# Editing a minibinder against a HicA toxin

The target is a bacterial addiction module toxin of the HicA family.

Target sequence: MPSLPVISASDAVRALQRLGFIVVRQRGSHIILRKGSQGCVVPNHREIKTGTLAGLLKQGGVSISDFINALSS

Starting binder sequence: SEEDKEIIWMAKIMIKQNIAFLEVNPELSVSQIRERYRKARRDKLKFFREFGVDESRADIISSILRELKERFKEAIEEKKREEQ

The two are predicted to dock like this:
């Protein structure tokens, strides 16, 4: 299983957008994305801890492999 | 209202992400899970403030914080059983 890199909120959001999520709200430290009935909240940090990133991907129904591929696109 | 429904939806996503964090980090001790709960609670209060949830919607805040506490209590009880 590929390991997640330490990335910024903007990198995470860009990858999620490539996977079909749309930013619906952002206020301060929270960025809210939606894909159909799925939602995801990304902390607006310059470096997102890998454990936090793994948790939000799991909740959002996003496989780590798909996410890593979207990061490099 | 429609805005209230969106705020509740967003807050519930955050709770689910907090629980998913515990699932993908199974090495956490009971003490670390309690610390994570305290951090998650502060984050929810910050979220409500940033999205303009004021005292007139205190019932929404209380409901979300109660759900968060209940979900973390369940996670702690499960962790204690695994350590037997």

All structures and binding outcomes here are computational predictions, and none has been measured.

## 1. F21→V and E50→K

Binder F21 rests against target G51 and T52, while binder E50 lies along target R27–S29 and hydrogen-bonds to S29 and H30. Introducing F21→V and E50→K decreases predicted affinity.

V21 meets only target G55 and K50 only target R27, and binder I13 and M14 lose touch with target V41. Losing both the ring and the hydrogen-bond-accepting carboxylate probably contributes.

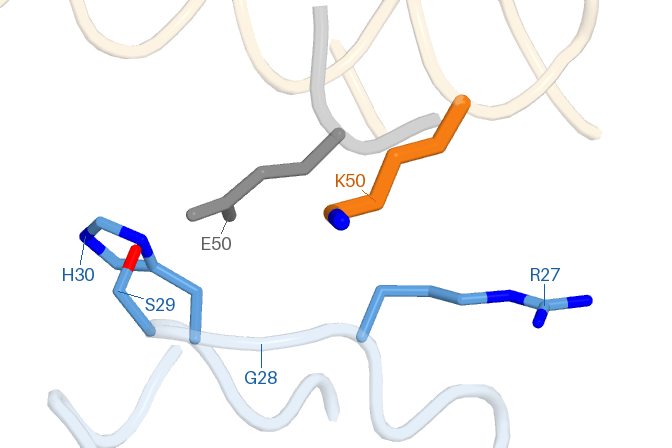
E50→K beside target R27, G28, S29 and H30, with the old side chain gray, the new one orange and target residues blue. Here and below, any dashes link polar atoms that lie close in one sampled model; a bond that most other predictions lack is treated as absent in the text.

## 2. F47→R and E50→D

Binder F47 leans on target H30, which also hydrogen-bonds to binder E50. If F47→R and E50→D are made, binding is likely to be far poorer.

The candidate has no reliable placement. Aspartate may be too short to reach the target loop, and arginine may be unwelcome near target R27.

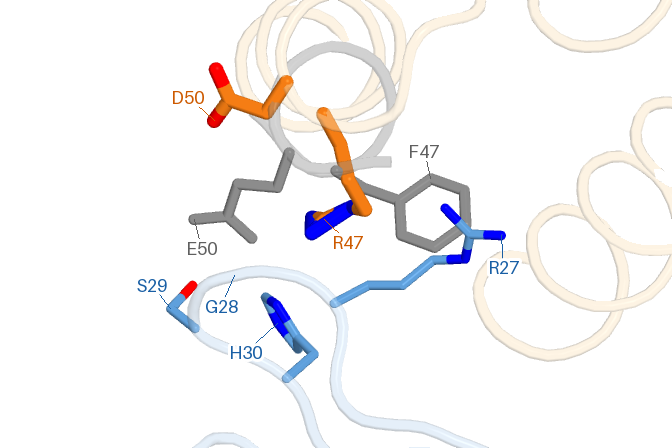
E50→D and F47→R with target R27, G28, S29 and H30.

## 3. A20→D and D43→K

Binder A20 nestles against target G55, K58 and Q59, and binder D43 hydrogen-bonds to target H30. Relative to the parent sequence, A20→D with D43→K makes the modelled interaction much weaker.

The new contacts are uncertain. Plausibly, a charge fits badly in alanine's snug site, and lysine cannot replace aspartate as an acceptor.

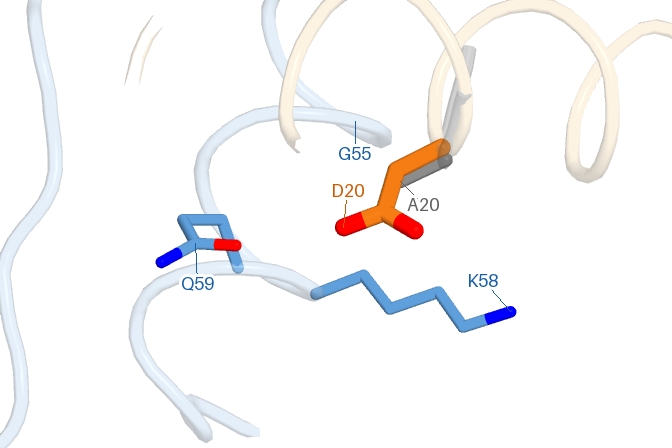
A20→D with target G55, K58 and Q59.

## 4. K16→Y and F21→Q

Binder K16 touches target Q59, and binder F21 covers target G51 and T52. Introducing K16→Y and F21→Q sharply lowers computed affinity.

No convincing complex emerges. Glycine leaves backbone exposed for a flat ring to cover, which glutamine may do poorly, although Y16 could also be responsible.

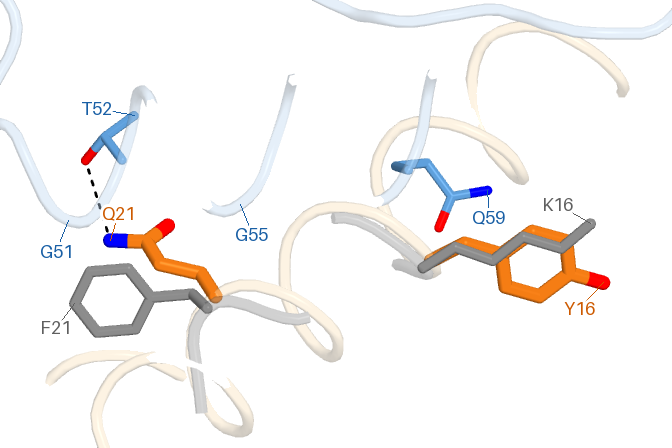
F21→Q and K16→Y with target G51, T52, G55 and Q59.

## 5. F21→D and F51→D

Binder F21 lies over target G51 and T52, and binder F51 against target R25 and R27. With F21→D and F51→D, binding is expected to be far poorer.

D51 forms salt bridges with both arginines, but D21 only grazes the target helix, and target H30 loses its contacts with binder D43, F47 and E50. The new charge pairs apparently cannot offset these losses.

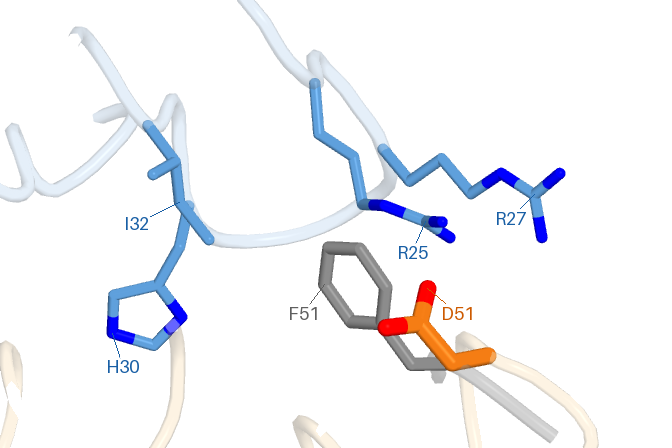
F51→D with target R25, R27, H30 and I32.

## 6. M10→Y, Q17→H and F21→Q

Binder M10 contacts target I32, and binder F21 target G51 and T52. Binder Q17 sits among target V41, L56 and Q59, hydrogen-bonding to the V41 backbone. Against the parent sequence, M10→Y, Q17→H and F21→Q make the predicted interaction much weaker.

The binder's position is unresolved. Rigid rings at 10 and 17 may fit poorly where flexible chains sat, compounding the loss of the ring at 21.

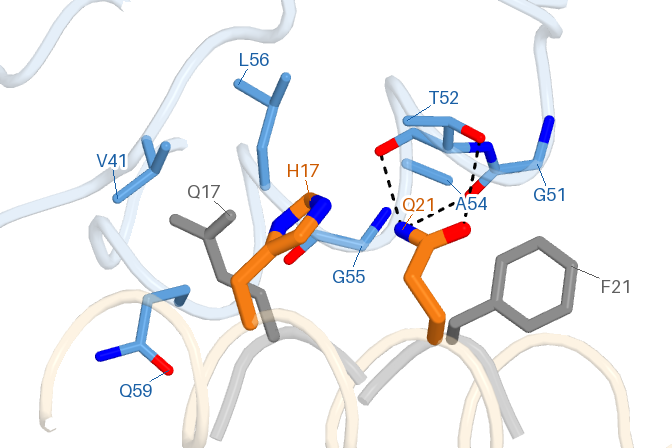
Q17→H and F21→Q with target V41, G51, T52 and L56.

## 7. M10→V and Q17→S

Binder M10 meets target I32, and binder Q17 reaches the target V41 backbone. Introducing the shorter side chains of M10→V and Q17→S reduces predicted affinity.

V10 still touches target I32, while S17 hydrogen-bonds to target Q59 and leaves V41 and L56. Binder D43 and E50 also lose their bonds to target H30. Serine's short reach is a likely cause.

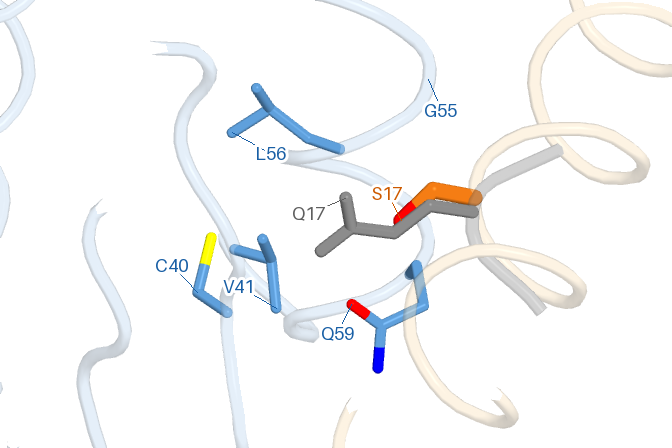
Q17→S with target C40, V41, G55, L56 and Q59.

## 8. M10→Q and D43→F

Binder M10 makes a nonpolar contact with target I32, and binder D43 a polar one with target H30. If M10→Q and D43→F are made, binding is likely to be much poorer.

There is no dependable geometry to inspect. Each edit reverses the character of its site, so either could be mismatched.

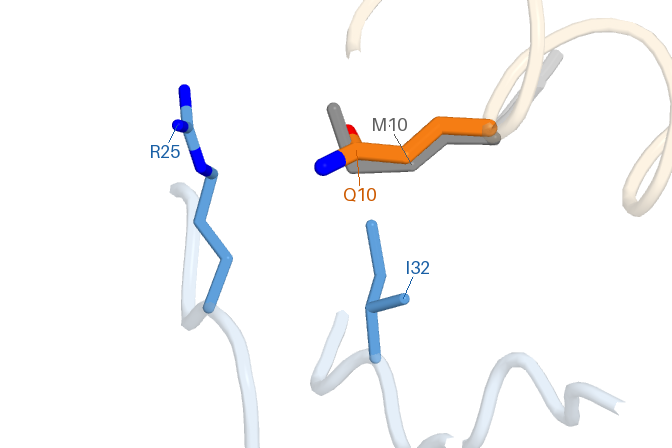
M10→Q with target R25 and I32.

## 9. Q17→M and F47→I

Binder Q17 bonds to the target V41 backbone, and binder F47 adjoins target H30. Relative to the parent sequence, Q17→M with F47→I makes the computed interaction far weaker.

The candidate finds no clear seat. Methionine has glutamine's reach without its amide, and isoleucine offers histidine no aromatic face; both differences may matter.

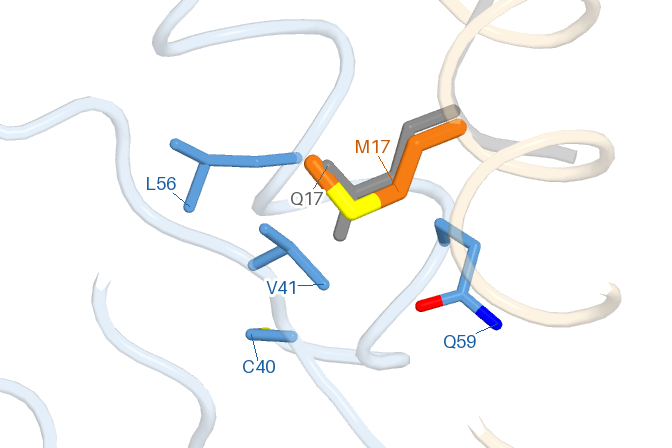
Q17→M with target C40, V41, L56 and Q59.

## 10. E6→K and F47→Y

Binder E6 forms a salt bridge with target R25, while binder F47 touches target H30. Introducing E6→K and F47→Y greatly decreases predicted affinity.

The resulting arrangement is doubtful. Repulsion between binder K6 and target R25 is plausible, though tyrosine's added hydroxyl could also interfere.

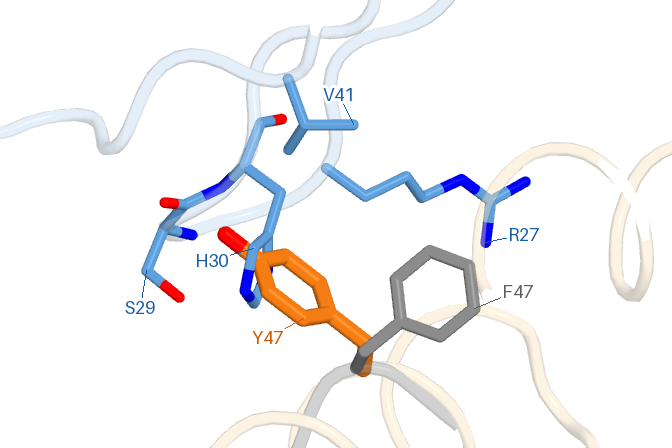
F47→Y, overlaid on the parent's pose, with target R27, S29, H30 and V41.

## 11. W9→F and V24→E

Binder W9 spans target R34 and G39, and binder V24 meets target A54 and K58. With W9→F and V24→E, binding is expected to be much poorer.

No trustworthy contacts can be assigned. The smaller ring may cover too little surface, and glutamate may suit target A54 poorly despite the nearby lysine.

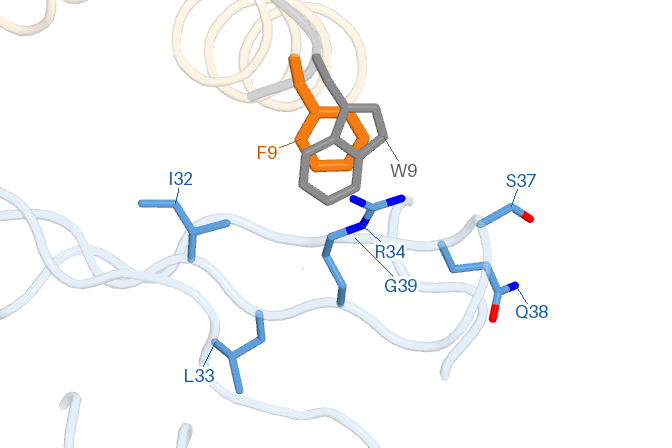
W9→F with target I32, L33, R34, S37, Q38 and G39.

## 12. K16→R and F21→Y

Binder K16 lies against target Q59, and binder F21 against target G51 and T52. Relative to the parent sequence, K16→R with F21→Y makes the predicted interaction stronger, and both edits carry forward.

Both residues keep their partners, so the contacts do not explain the gain. Unlike valine, glutamine and aspartate, tyrosine preserves the ring at 21, which probably suits this shallow surface. Neither edit can take sole credit.

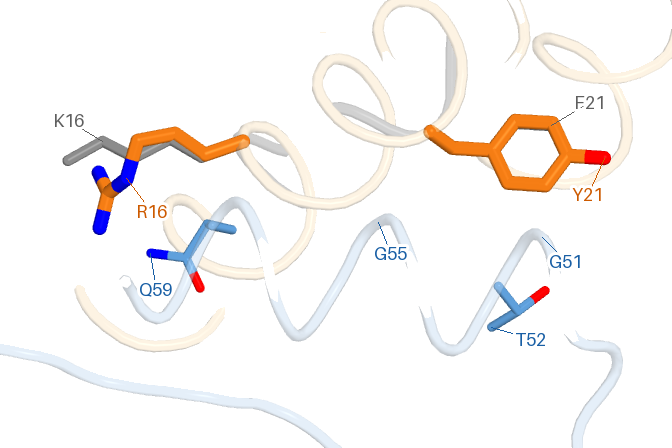
F21→Y and K16→R with target G51, T52, G55 and Q59.

## 13. I13→V and E55→D

Binder I13 runs along target G39, C40 and V41, while binder loop residue E55 has no lasting target contact. Introducing I13→V and E55→D into the new parent sequence lowers modelled affinity.

V13 no longer reaches target V41, and binder D43, F47 and E50 lose their contacts with target H30. Trimming a methyl group may shift how the binder sits, but the loop edit cannot be excluded.

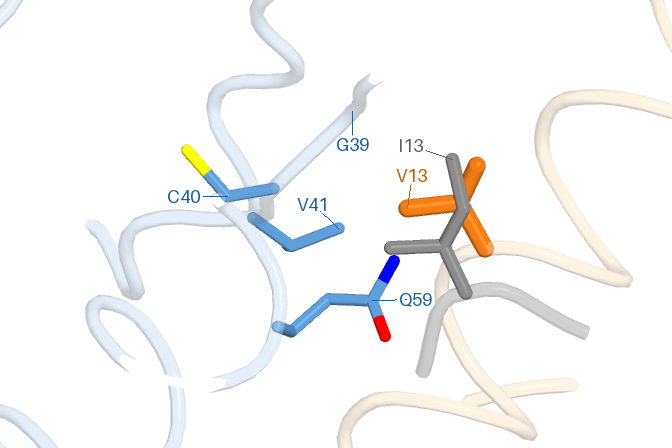
I13→V with target G39, C40, V41 and Q59.

## 14. M10→I, M14→Y and F47→Y

Binder M10 touches target I32. Binder M14 and F47 both meet target H30, with M14 also reaching target V41. If M10→I, M14→Y and F47→Y are made, binding is likely to be far poorer.

The complex is too uncertain to read. Two tyrosines may crowd target H30, and branching at binder position 10 could add strain.

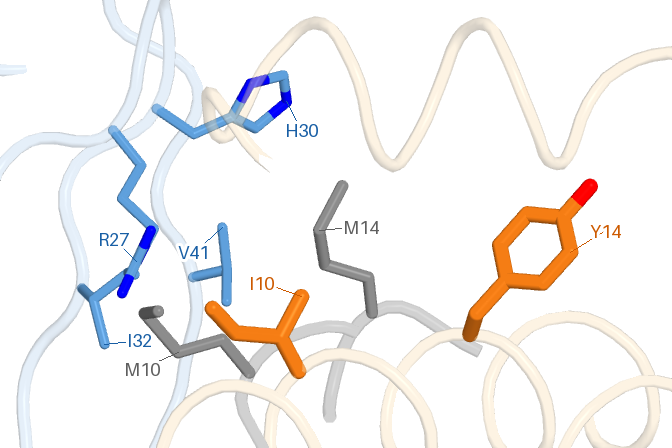
M10→I and M14→Y with target R27, H30, I32 and V41.

## 15. K44→M and K46→Q

In the binder's second helix, K44 has no persistent target partner and K46 just brushes target S29. Against the parent sequence, K44→M with K46→Q makes the computed interaction stronger, and both are kept.

M44 stays off the interface, Q46 skims target S29 and H30, and binder D43 loses its bond to H30. These contacts do not account for the improvement. Shedding positive charge may help against a basic target.

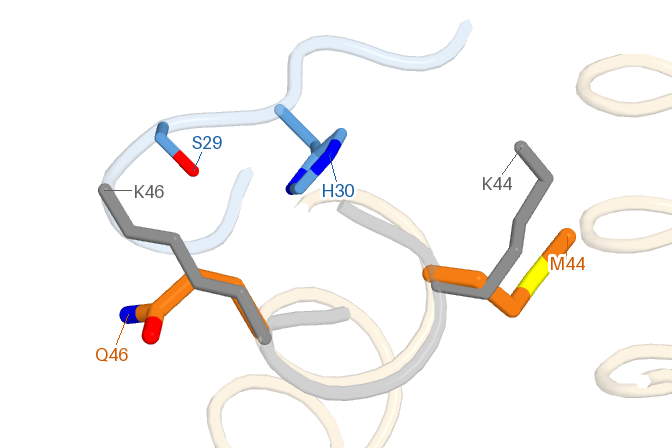
K46→Q and K44→M with target S29 and H30.

## 16. I13→V, M14→L and E83→L

Binder I13 contacts target G39–V41, and binder M14 target H30 and V41. E83, in the binder's third helix, has no regular target partner. Introducing I13→V, M14→L and E83→L increases predicted affinity, so this candidate becomes the parent sequence.

V13 keeps target G39 and C40, and L14 keeps target V41. Binder M10 gains target R25, and binder D43 regains its bond to target H30, while binder R16 and A20 release target Q59 and G55, respectively. Since I13→V also appears in the poorer candidate 13, its effect may depend on its neighbor, or the other edits may outweigh it.

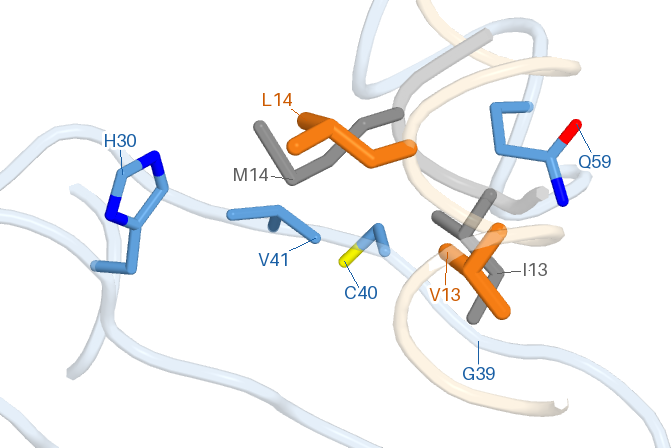
I13→V and M14→L with target H30, G39, C40, V41 and Q59.

## 17. E6→D, Q17→N and D43→N

Binder E6, Q17 and D43 make polar links to target R25, the V41 backbone and H30, respectively. With E6→D, Q17→N and D43→N, binding is expected to be far poorer.

All three links disappear, as does binder E50's bond to the target S29 backbone. N17 still touches target V41 but bonds to Q59 instead. Side-chain length probably matters at 6 and 17, even when the functional group is preserved.

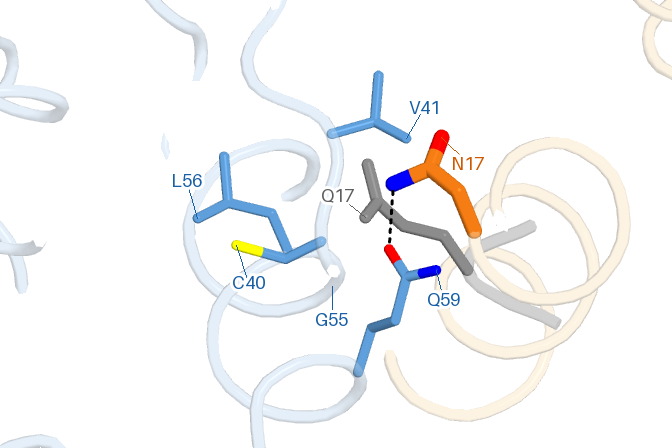
Q17→N with target C40, V41, G55, L56 and Q59.

## 18. R38→P and R57→K

Neither binder R38, in the second helix, nor binder R57, in a loop, steadily engages the target. Relative to the parent sequence, R38→P with R57→K makes the predicted interaction neither appreciably stronger nor weaker, and the edits are not kept.

Both positions remain outside the interface, which likely explains the tolerance, although proline generally destabilizes helices.

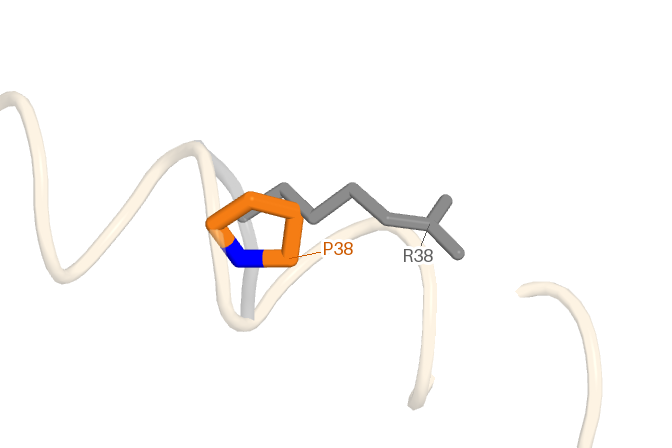
R38→P, with no target residue near enough to draw.

## The best design

Candidate 16 is the overall best, with far better predicted binding than the start. It carries I13→V, M14→L, K16→R, F21→Y, K44→M, K46→Q and E83→L.

Final binder sequence: SEEDKEIIWMAKVLIRQNIAYLEVNPELSVSQIRERYRKARRDMLQFFREFGVDESRADIISSILRELKERFKEAIEEKKRELQ

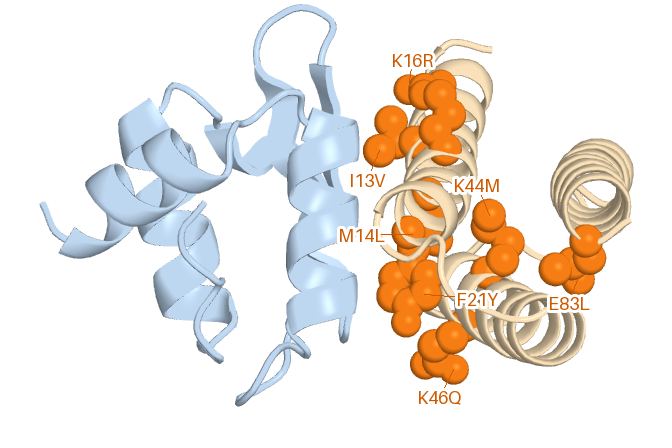
The final complex, with the target pale blue, the binder pale orange and side chains that differ from the start as orange spheres.

## What this target wants

Every candidate combines edits, so preferences at single positions are inferences.

On the binder's first helix, the predictions favor a nonpolar face over the target's strands: a broad ring at 9, methionine at 10, and aliphatic residues at 13 and 14. They favor glutamine at 17, whose amide reaches the target V41 backbone. Against the target helix, they favor a small residue at 20, an aromatic ring at 21 and a compact nonpolar residue at 24.

Around target R25–H30, the predictions favor full-length glutamates at binder positions 6 and 50 and phenylalanines at 47 and 51. Binder D43 also suits target H30, though that bond appears dispensable. Less positive charge at binder positions 44 and 46 may help.

The predictions disfavor candidates that shorten the polar side chains at binder positions 6, 17 and 50, turn interface acids into lysines, replace interface rings with nonaromatic residues, or add bulk around target H30.